# Tuning a minibinder against a methylated-DNA–protein-cysteine methyltransferase

The starting design was a 63-residue minibinder set against methylated-DNA–[protein]-cysteine S-methyltransferase, a DNA repair protein from Lactobacillaceae. All structures here were predicted, and each mutation's effect was inferred from a computed interface score, with nothing measured.

Target: MQLDYGEFTFNHQHFYLAGTSKGLAFVGSPDADLAEISRFFPQATLEPNQDTVQVAADALVAYLSGQAMTVDVPLDVINGTPLQRQVWTILQEIPYGHTWNYTQLAQAVGRPTAVRAVATAVGKNPLMLVIPCHRILRKDGALGGFRGGLPLKRQLLTLEA

Starting design: MWRKKMRYYMRYRVGDEIKEFESTDVAEFKRAYKRAVRIWEKLNPGKLTFKRVSEISQEEVEQ

The predicted pose of the binder on its target:
Amino acid sequence: MQLDYGEFTFNHQHFYLAGTSKGLAFVGSPDADLAEISRFFPQATLEPNQDTVQVAADALVAYLSGQAMTVDVPLDVINGTPLQRQVWTILQEIPYGHTWNYTQLAQAVGRPTAVRAVATAVGKNPLMLVIPCHRILRKDGALGGFRGGLPLKRQLLTLEA
Amino acid sequence: MWRKKMRYYMRYRVGDEIKEFESTDVAEFKRAYKRAVRIWEKLNPGKLTFKRVSEISQEEVEQ
């Protein structure tokens, strides 16, 4: 399988993106290297091709700058178990500027007794920023985890507040 | 005079009514959107599906 990759920079942080002809498949952690893509997609051949991801890069910059509330680009979710994909689909229901907790998410997914498995699925989100895993908090209001790091999670929550 | 770059629009449900809101000011639109979600949640406690019953669009407008 081939993934085209490209990049963008925002506020001195560098992000890799990867996608297919069907859409965006991956948003990298700030300042991570290409190996992060290979860890998510170990059987993919990575090819540099900025054109494949440029529309997504522009949409992400508009979102991070606060000009857009959504990242409206086609997505190609090419990994994940059925539960993970279900979690990632339901995460997209969380409105801009709002948060849910892990228990609420597990209920929305239809797995109210599997909160740990749901939380793991949140952390394995390949499309952070676009699929809003940053909008999930612990029940006590603490941040929990975030693949892009807690400073970025705080930045996103402040942006959306 | 402000230069128009984007128009923000939403259509959403309040009870049995459909409401619309539009603005060229992103901060005004963000406030209106968040209020619409809060009102919807108050009228529909325990339901986490506002985005399924609403539409948002953003488009570039002529300057």

Every residue mentioned with a number above 63 belongs to the target, and the rest belong to the binder.

The binder's first helix lay across target M69, P95, Y96 and H98, presenting F29, K30, Y33, K34 and V37. In the loop beyond it, L48 rested on target W100, while K51 and R52 gathered around E93. Two strand residues, Y8 and Q58, hydrogen-bonded to the target loop running from Q67 to T70. Each variant was made from the best design so far, the incumbent, and compared with it.

## 1. V26→I + R35→E

Both positions were in the first helix, where V26 grazed target G66 and Q67, and R35 had no lasting contact. The pair was predicted to be beneficial and became the incumbent. I26 packed against target M69, while E35 stayed clear of the interface. Isoleucine's extra carbon probably helped it reach the methionine, although the charge reversal may also have contributed.

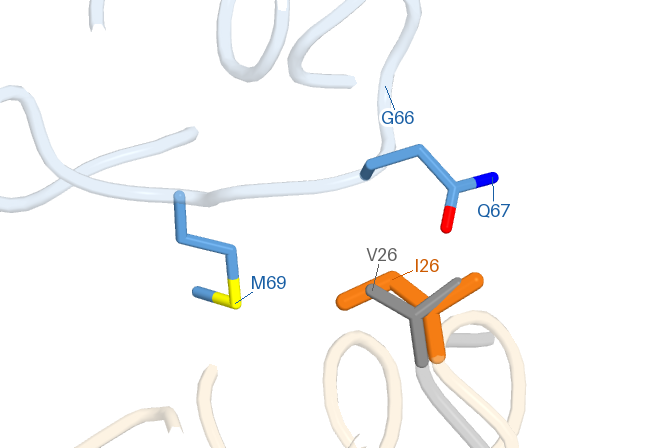
V26→I near G66, Q67 and M69, with the old side chain gray, the new one orange and target residues blue. Only one of the repeated predictions is pictured each time, with dashes for its possible hydrogen bonds; the description keeps to bonds found in a majority of the models.

## 2. Y33→F + K51→W

Y33, in the helix, lay against target M69, P95 and Y96. Loop residue K51 packed against E93 and P95 and hydrogen-bonded to the Q92 backbone, close to the like charge of R135. This variant was inferior by the score. F33 kept the tyrosine's partners, and W51 added contacts with T70 and the backbone of E93 and I94. The contacts therefore did not explain the loss.

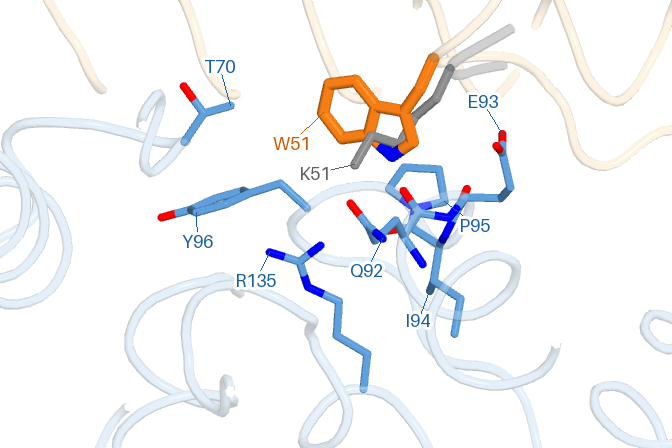
K51→W beside target T70, Q92 to Y96, and R135.

## 3. I56→Q

I56, on the third strand, had no persistent contact with the target. Glutamine here was predicted to be strongly deleterious, and the binder could no longer be placed with confidence. No lost contact accounted for this. Isoleucine favors strands and buries well, so it may have been supporting the binder's own fold.

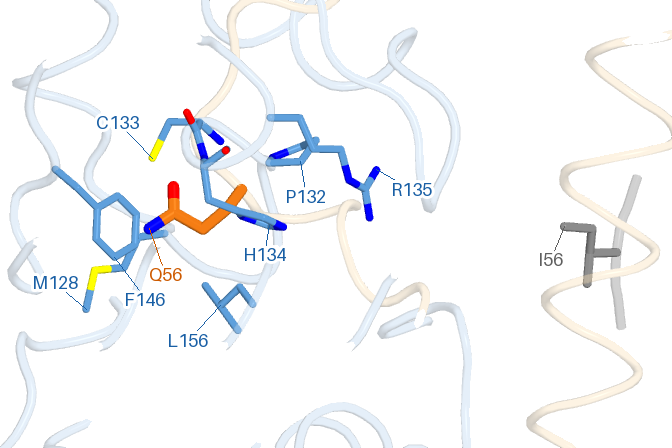
I56→Q laid onto the earlier pose, with target residues including M128, H134, R135 and F146.

## 4. I26→L + Q58→N

I26 rested on target M69, while Q58, on the third strand, packed against A68 and hydrogen-bonded to the M69 backbone. The combination was computed to be unfavorable and gave no reliable pose. Both swaps were conservative, but leucine branches at a different carbon and asparagine has a shorter reach. Either could have spoiled the fit around M69.

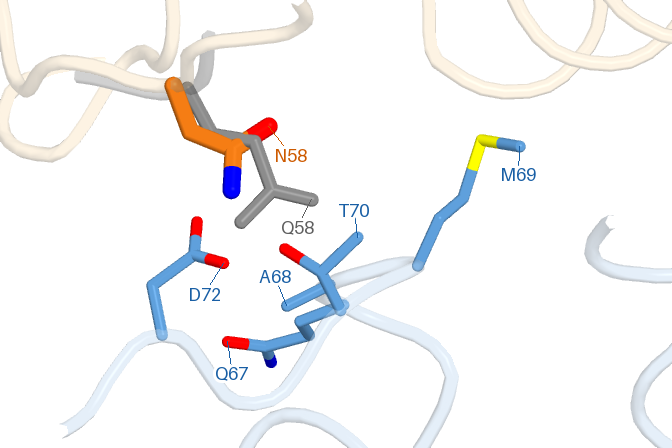
Q58→N beside target Q67 to T70, and D72.

## 5. Y33→M + E41→D

The ring of Y33 spanned target M69, P95 and Y96, while E41, further along the helix, only brushed H98. The variant proved far inferior by the score, and its placement was uncertain. A flexible methionine may be a poor substitute for a flat ring against proline and tyrosine, though aspartate could also have weakened the helix.

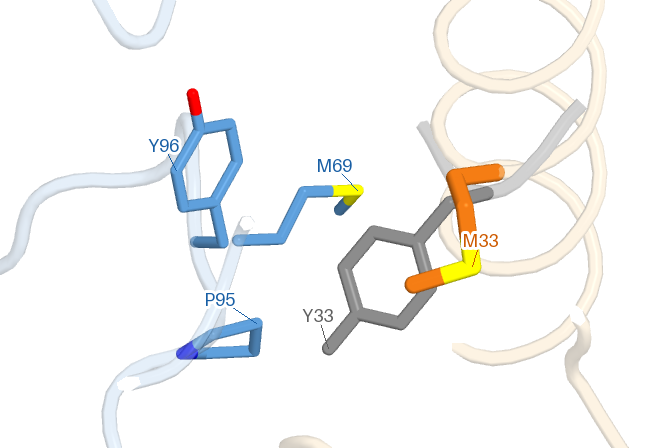
Y33→M laid onto the earlier pose, with target M69, P95 and Y96.

## 6. K34→V + Q58→I

From the helix, K34 packed against target H98 and hydrogen-bonded to the backbone of E160 and A161. Q58 contacted A68 and the M69 backbone. Together the mutations were predicted to be very harmful, and no dependable complex emerged. Neither new side chain could hydrogen-bond, and valine suits helices poorly, but the two effects could not be separated.

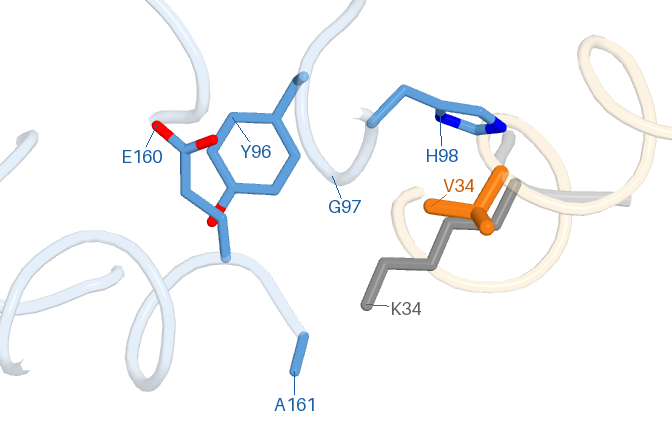
K34→V near target Y96, G97, H98, E160 and A161.

## 7. K34→S

This time K34, with its contacts to target H98, E160 and A161, was changed alone. Serine was computed to be favorable, and the variant took over as incumbent. S34 only skimmed H98 and made neither backbone bond, so those bonds were dispensable in the model. A small polar residue perhaps let the helix settle more comfortably than a long lysine did.

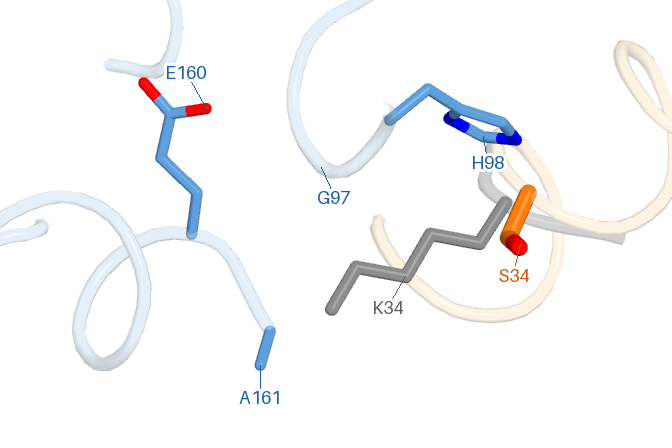
K34→S near target G97, H98, E160 and A161.

## 8. L48→A + T49→A

In the loop, L48 leaned on target W100 and T49 lightly touched E93. The double alanine was predicted to be deleterious. A49 packed against E93, but A48 lost hold of the target and K51 slipped off P95. The likeliest cost was the missing hydrophobic bulk against the tryptophan.

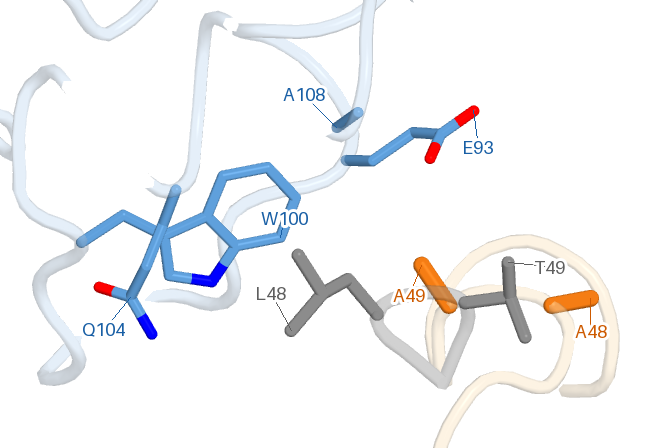
L48→A + T49→A near target E93, W100, Q104 and A108.

## 9. S34→H + K51→M + R52→K

S34 grazed target H98. K51 bonded to the Q92 backbone and lay against E93 and P95, while R52 both packed against E93 and formed a salt bridge with it. The score placed this variant below the incumbent.

H34 reached Y96 and the E160 backbone, and L48 gained A108. However, M51 lost the bond to Q92, and K52 kept the salt bridge without the packing. Those losses may have outweighed both the new contacts and any relief from repulsion by R135.

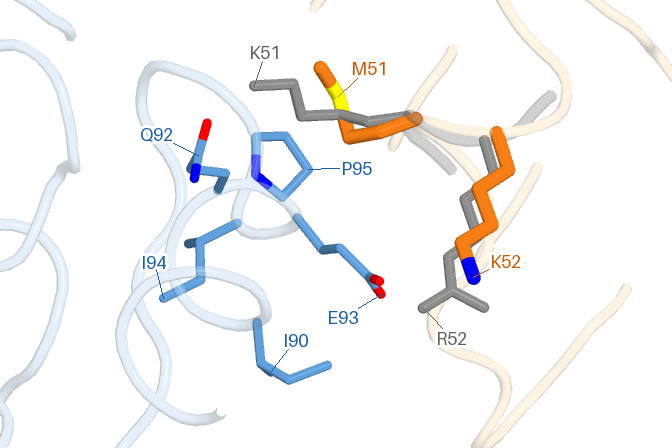
K51→M + R52→K beside target I90 and Q92 to P95.

## 10. L48→F + T49→G

L48 sat on target W100, with T49 at the fringe of E93. These mutations were predicted to be helpful and were carried forward. F48 covered A108 as well as W100, while G49 remained barely in touch with E93. The larger ring plausibly filled this hydrophobic patch better, and glycine may have given the loop freedom to position it.

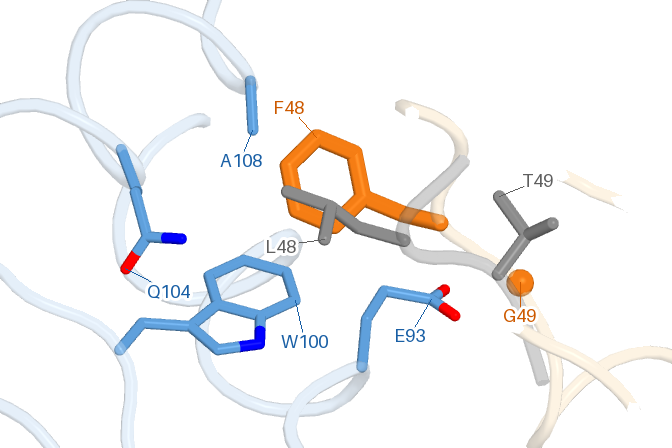
L48→F + T49→G near target E93, W100, Q104 and A108.

## 11. K30→Q + I56→L + Q58→L

In the incumbent, helix residue K30 lay along target M69 and Y96 and hydrogen-bonded to the L159 backbone. I56 now packed against T70, and Q58 against A68. The triple mutant was computed to be highly unfavorable, with no trustworthy pose. It disturbed both the helix face and the third strand, so no single mutation could be blamed.

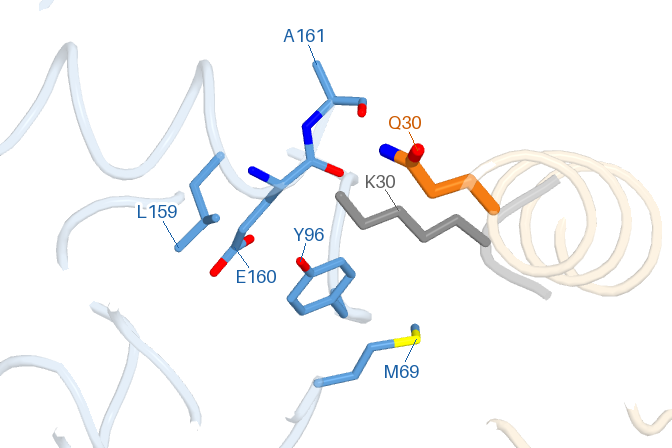
K30→Q laid onto the earlier pose, with target M69, Y96 and L159 to A161.

## 12. Y33→M + F48→Y

Y33 covered target M69, P95 and Y96, and F48 covered W100 and A108. The predicted effect was severely deleterious, and the model could not settle on a pose. Methionine at 33 had now appeared in two poor variants, supporting a need for the ring. That left open whether position 48 could accept a hydroxyl.

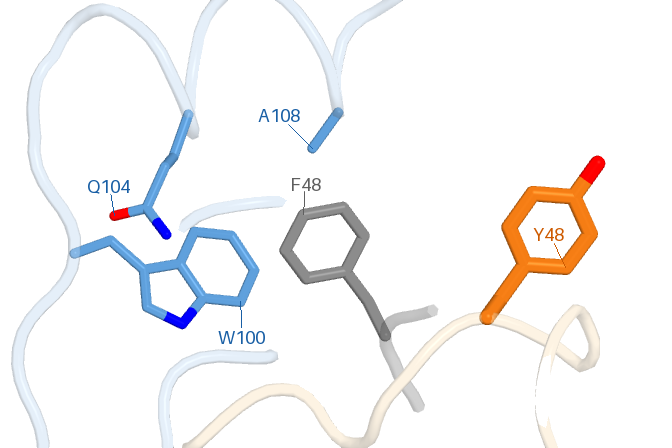
F48→Y laid onto the earlier pose, with target W100, Q104 and A108.

## 13. M6→H + V37→T

M6, on the first strand, brushed target Q67, while V37, in the helix, packed against P95 and H98. By the score the variant was much inferior, and its docking was unreliable. Threonine matches valine's shape but trades a methyl for a hydroxyl, which may be costly against proline. A contribution from H6 could not be excluded.

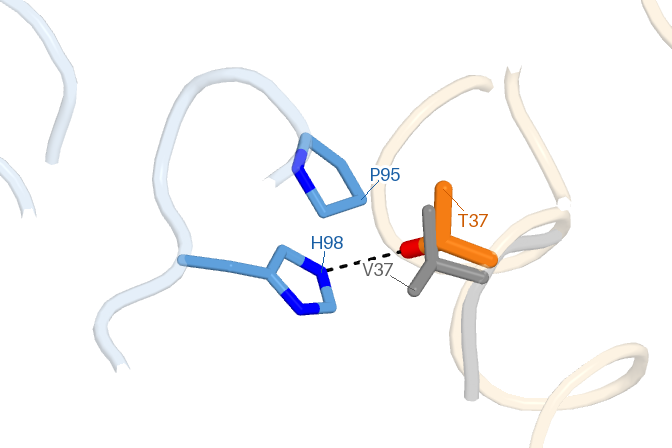
V37→T against target P95 and H98.

## 14. K30→F

K30 ran along target M69 and Y96 and ended in a hydrogen bond to the L159 backbone. Phenylalanine alone was predicted to be very harmful, leaving the binder without a credible placement. Lysine offers a slender nonpolar stem with a polar tip, and this site probably suits that combination. A rigid ring is bulkier and cannot make the bond.

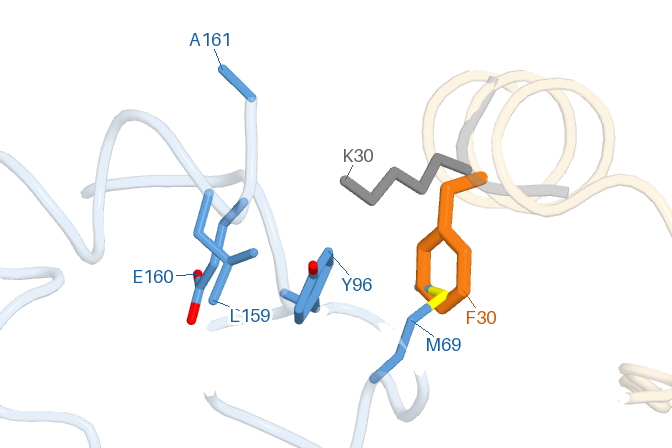
K30→F laid onto the earlier pose, with target M69, Y96 and L159 to A161.

## 15. M1→Q + I26→A + S34→K

The terminal M1 made no regular contact, I26 packed against target M69, and S34 skimmed H98. This set was computed to be unfavorable. K34 regained its backbone bonds to E160 and A161, K30 also reached those residues, and Q58 packed against M69. Meanwhile, A26 barely reached M69 and Y33 lost it. Hydrophobic cover from the helix seemed to matter more than extra bonds at the target's C-terminus.

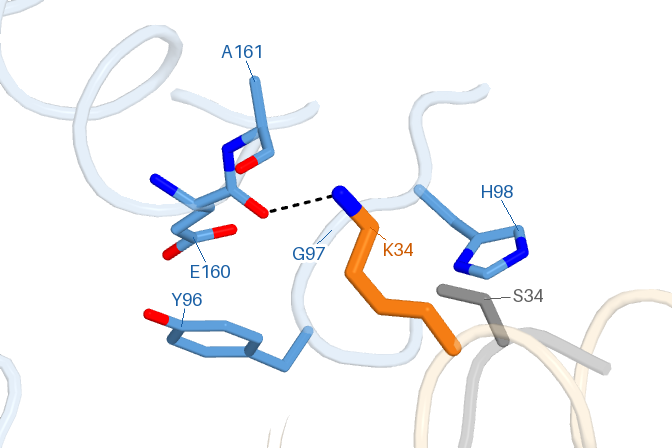
S34→K near target Y96, G97, H98, E160 and A161.

## 16. M10→I + I39→E + E41→N

M10 on the first strand, and I39 and E41 in the helix, all lacked sustained contact with the target in the incumbent. The variant was superior by the score and became the new incumbent. None of the new residues engaged the target either, so contacts offered no explanation. An effect on the binder's fold or surface charge was possible.

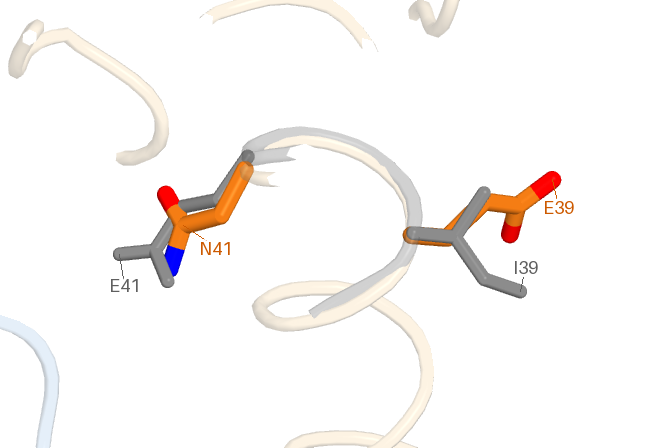
I39→E + E41→N, with no target residue close enough to be drawn.

## 17. F48→K + I56→A

F48 by now nestled among target I90, E93, W100 and A108, while I56 just touched T70. The pair was predicted to be harmful. K48 only grazed the ring's former partners, and A56 lost contact. S34 gained a hydrogen bond to H98, the G49 backbone gained one to E93, and K47 packed against W100. These apparently could not make up for the lost hydrophobic side chains.

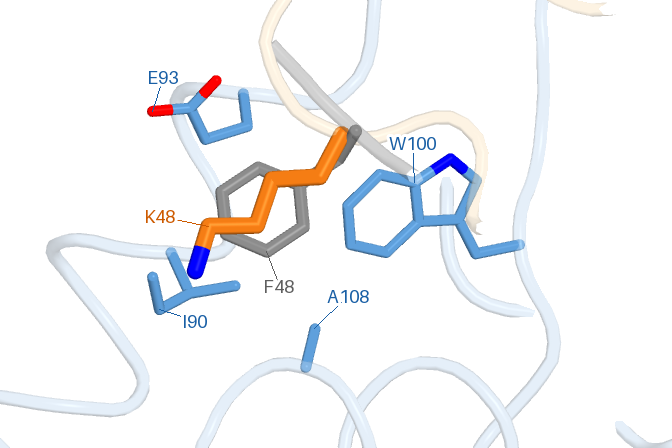
F48→K among target I90, E93, W100 and A108.

## 18. F48→Q + K51→E

F48 occupied the patch formed by target I90, E93, W100 and A108, and K51 contacted Q92, E93 and P95. Changing both was predicted to be strongly deleterious. Q48 retained only W100, and E51 only E93. The patch was probably left underfilled, and although glutamate might have suited nearby R135, it put a negative charge against E93.

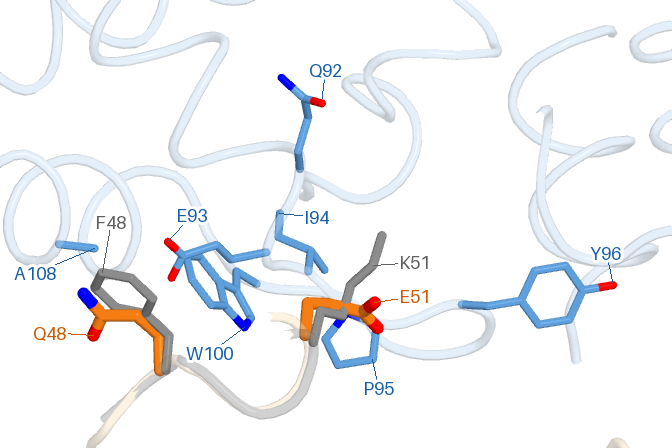
F48→Q + K51→E near target Q92 to Y96, W100 and A108.

## What this target wants

The best design was variant 16, which carried M10→I, V26→I, K34→S, R35→E, I39→E, E41→N, L48→F and T49→G. It was far superior to the start by the score, and its interface was predicted with confidence.

Final design: MWRKKMRYYIRYRVGDEIKEFESTDIAEFKRAYSEAVREWNKLNPGKFGFKRVSEISQEEVEQ

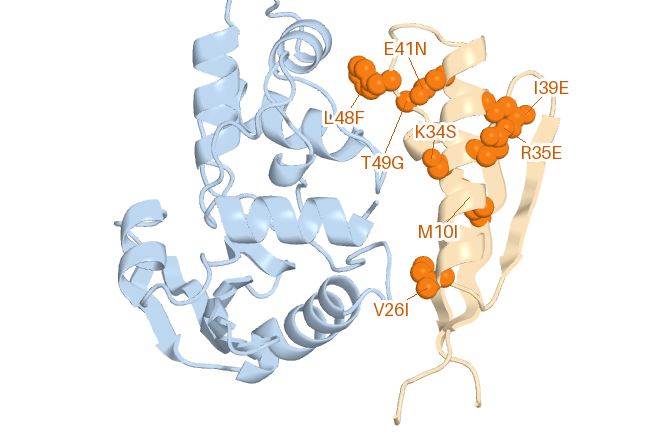
The whole final complex, with the target pale blue, the binder pale orange and side chains that differ from the start as orange spheres.

The predictions favor a largely hydrophobic helix face over target M69, P95, Y96 and H98, with isoleucine at 26, aromatic rings at 29 and 33, and valine at 37. Lysine suits position 30, packing along its stem while bonding to the L159 backbone. At 34, serine was preferred to lysine despite making fewer contacts.

In the loop, they favor phenylalanine at 48, next to glycine at 49, to cover target I90, W100 and A108. K51 and R52 supply positive charge and packing around E93. On the strands, Y8 and Q58 provide hydrogen bonds to target Q67 through T70, and position 56 appears to need its isoleucine even with little direct contact.

The clearest things to avoid are phenylalanine at 30 and glutamine at 56, each of which was tested alone. Evidence from combined mutations also argues against losing the ring at 33, placing small or polar residues at 48, and replacing K51 or Q58. Added hydrogen bonds were no guarantee of better predicted binding, especially when they came with a loss of hydrophobic packing.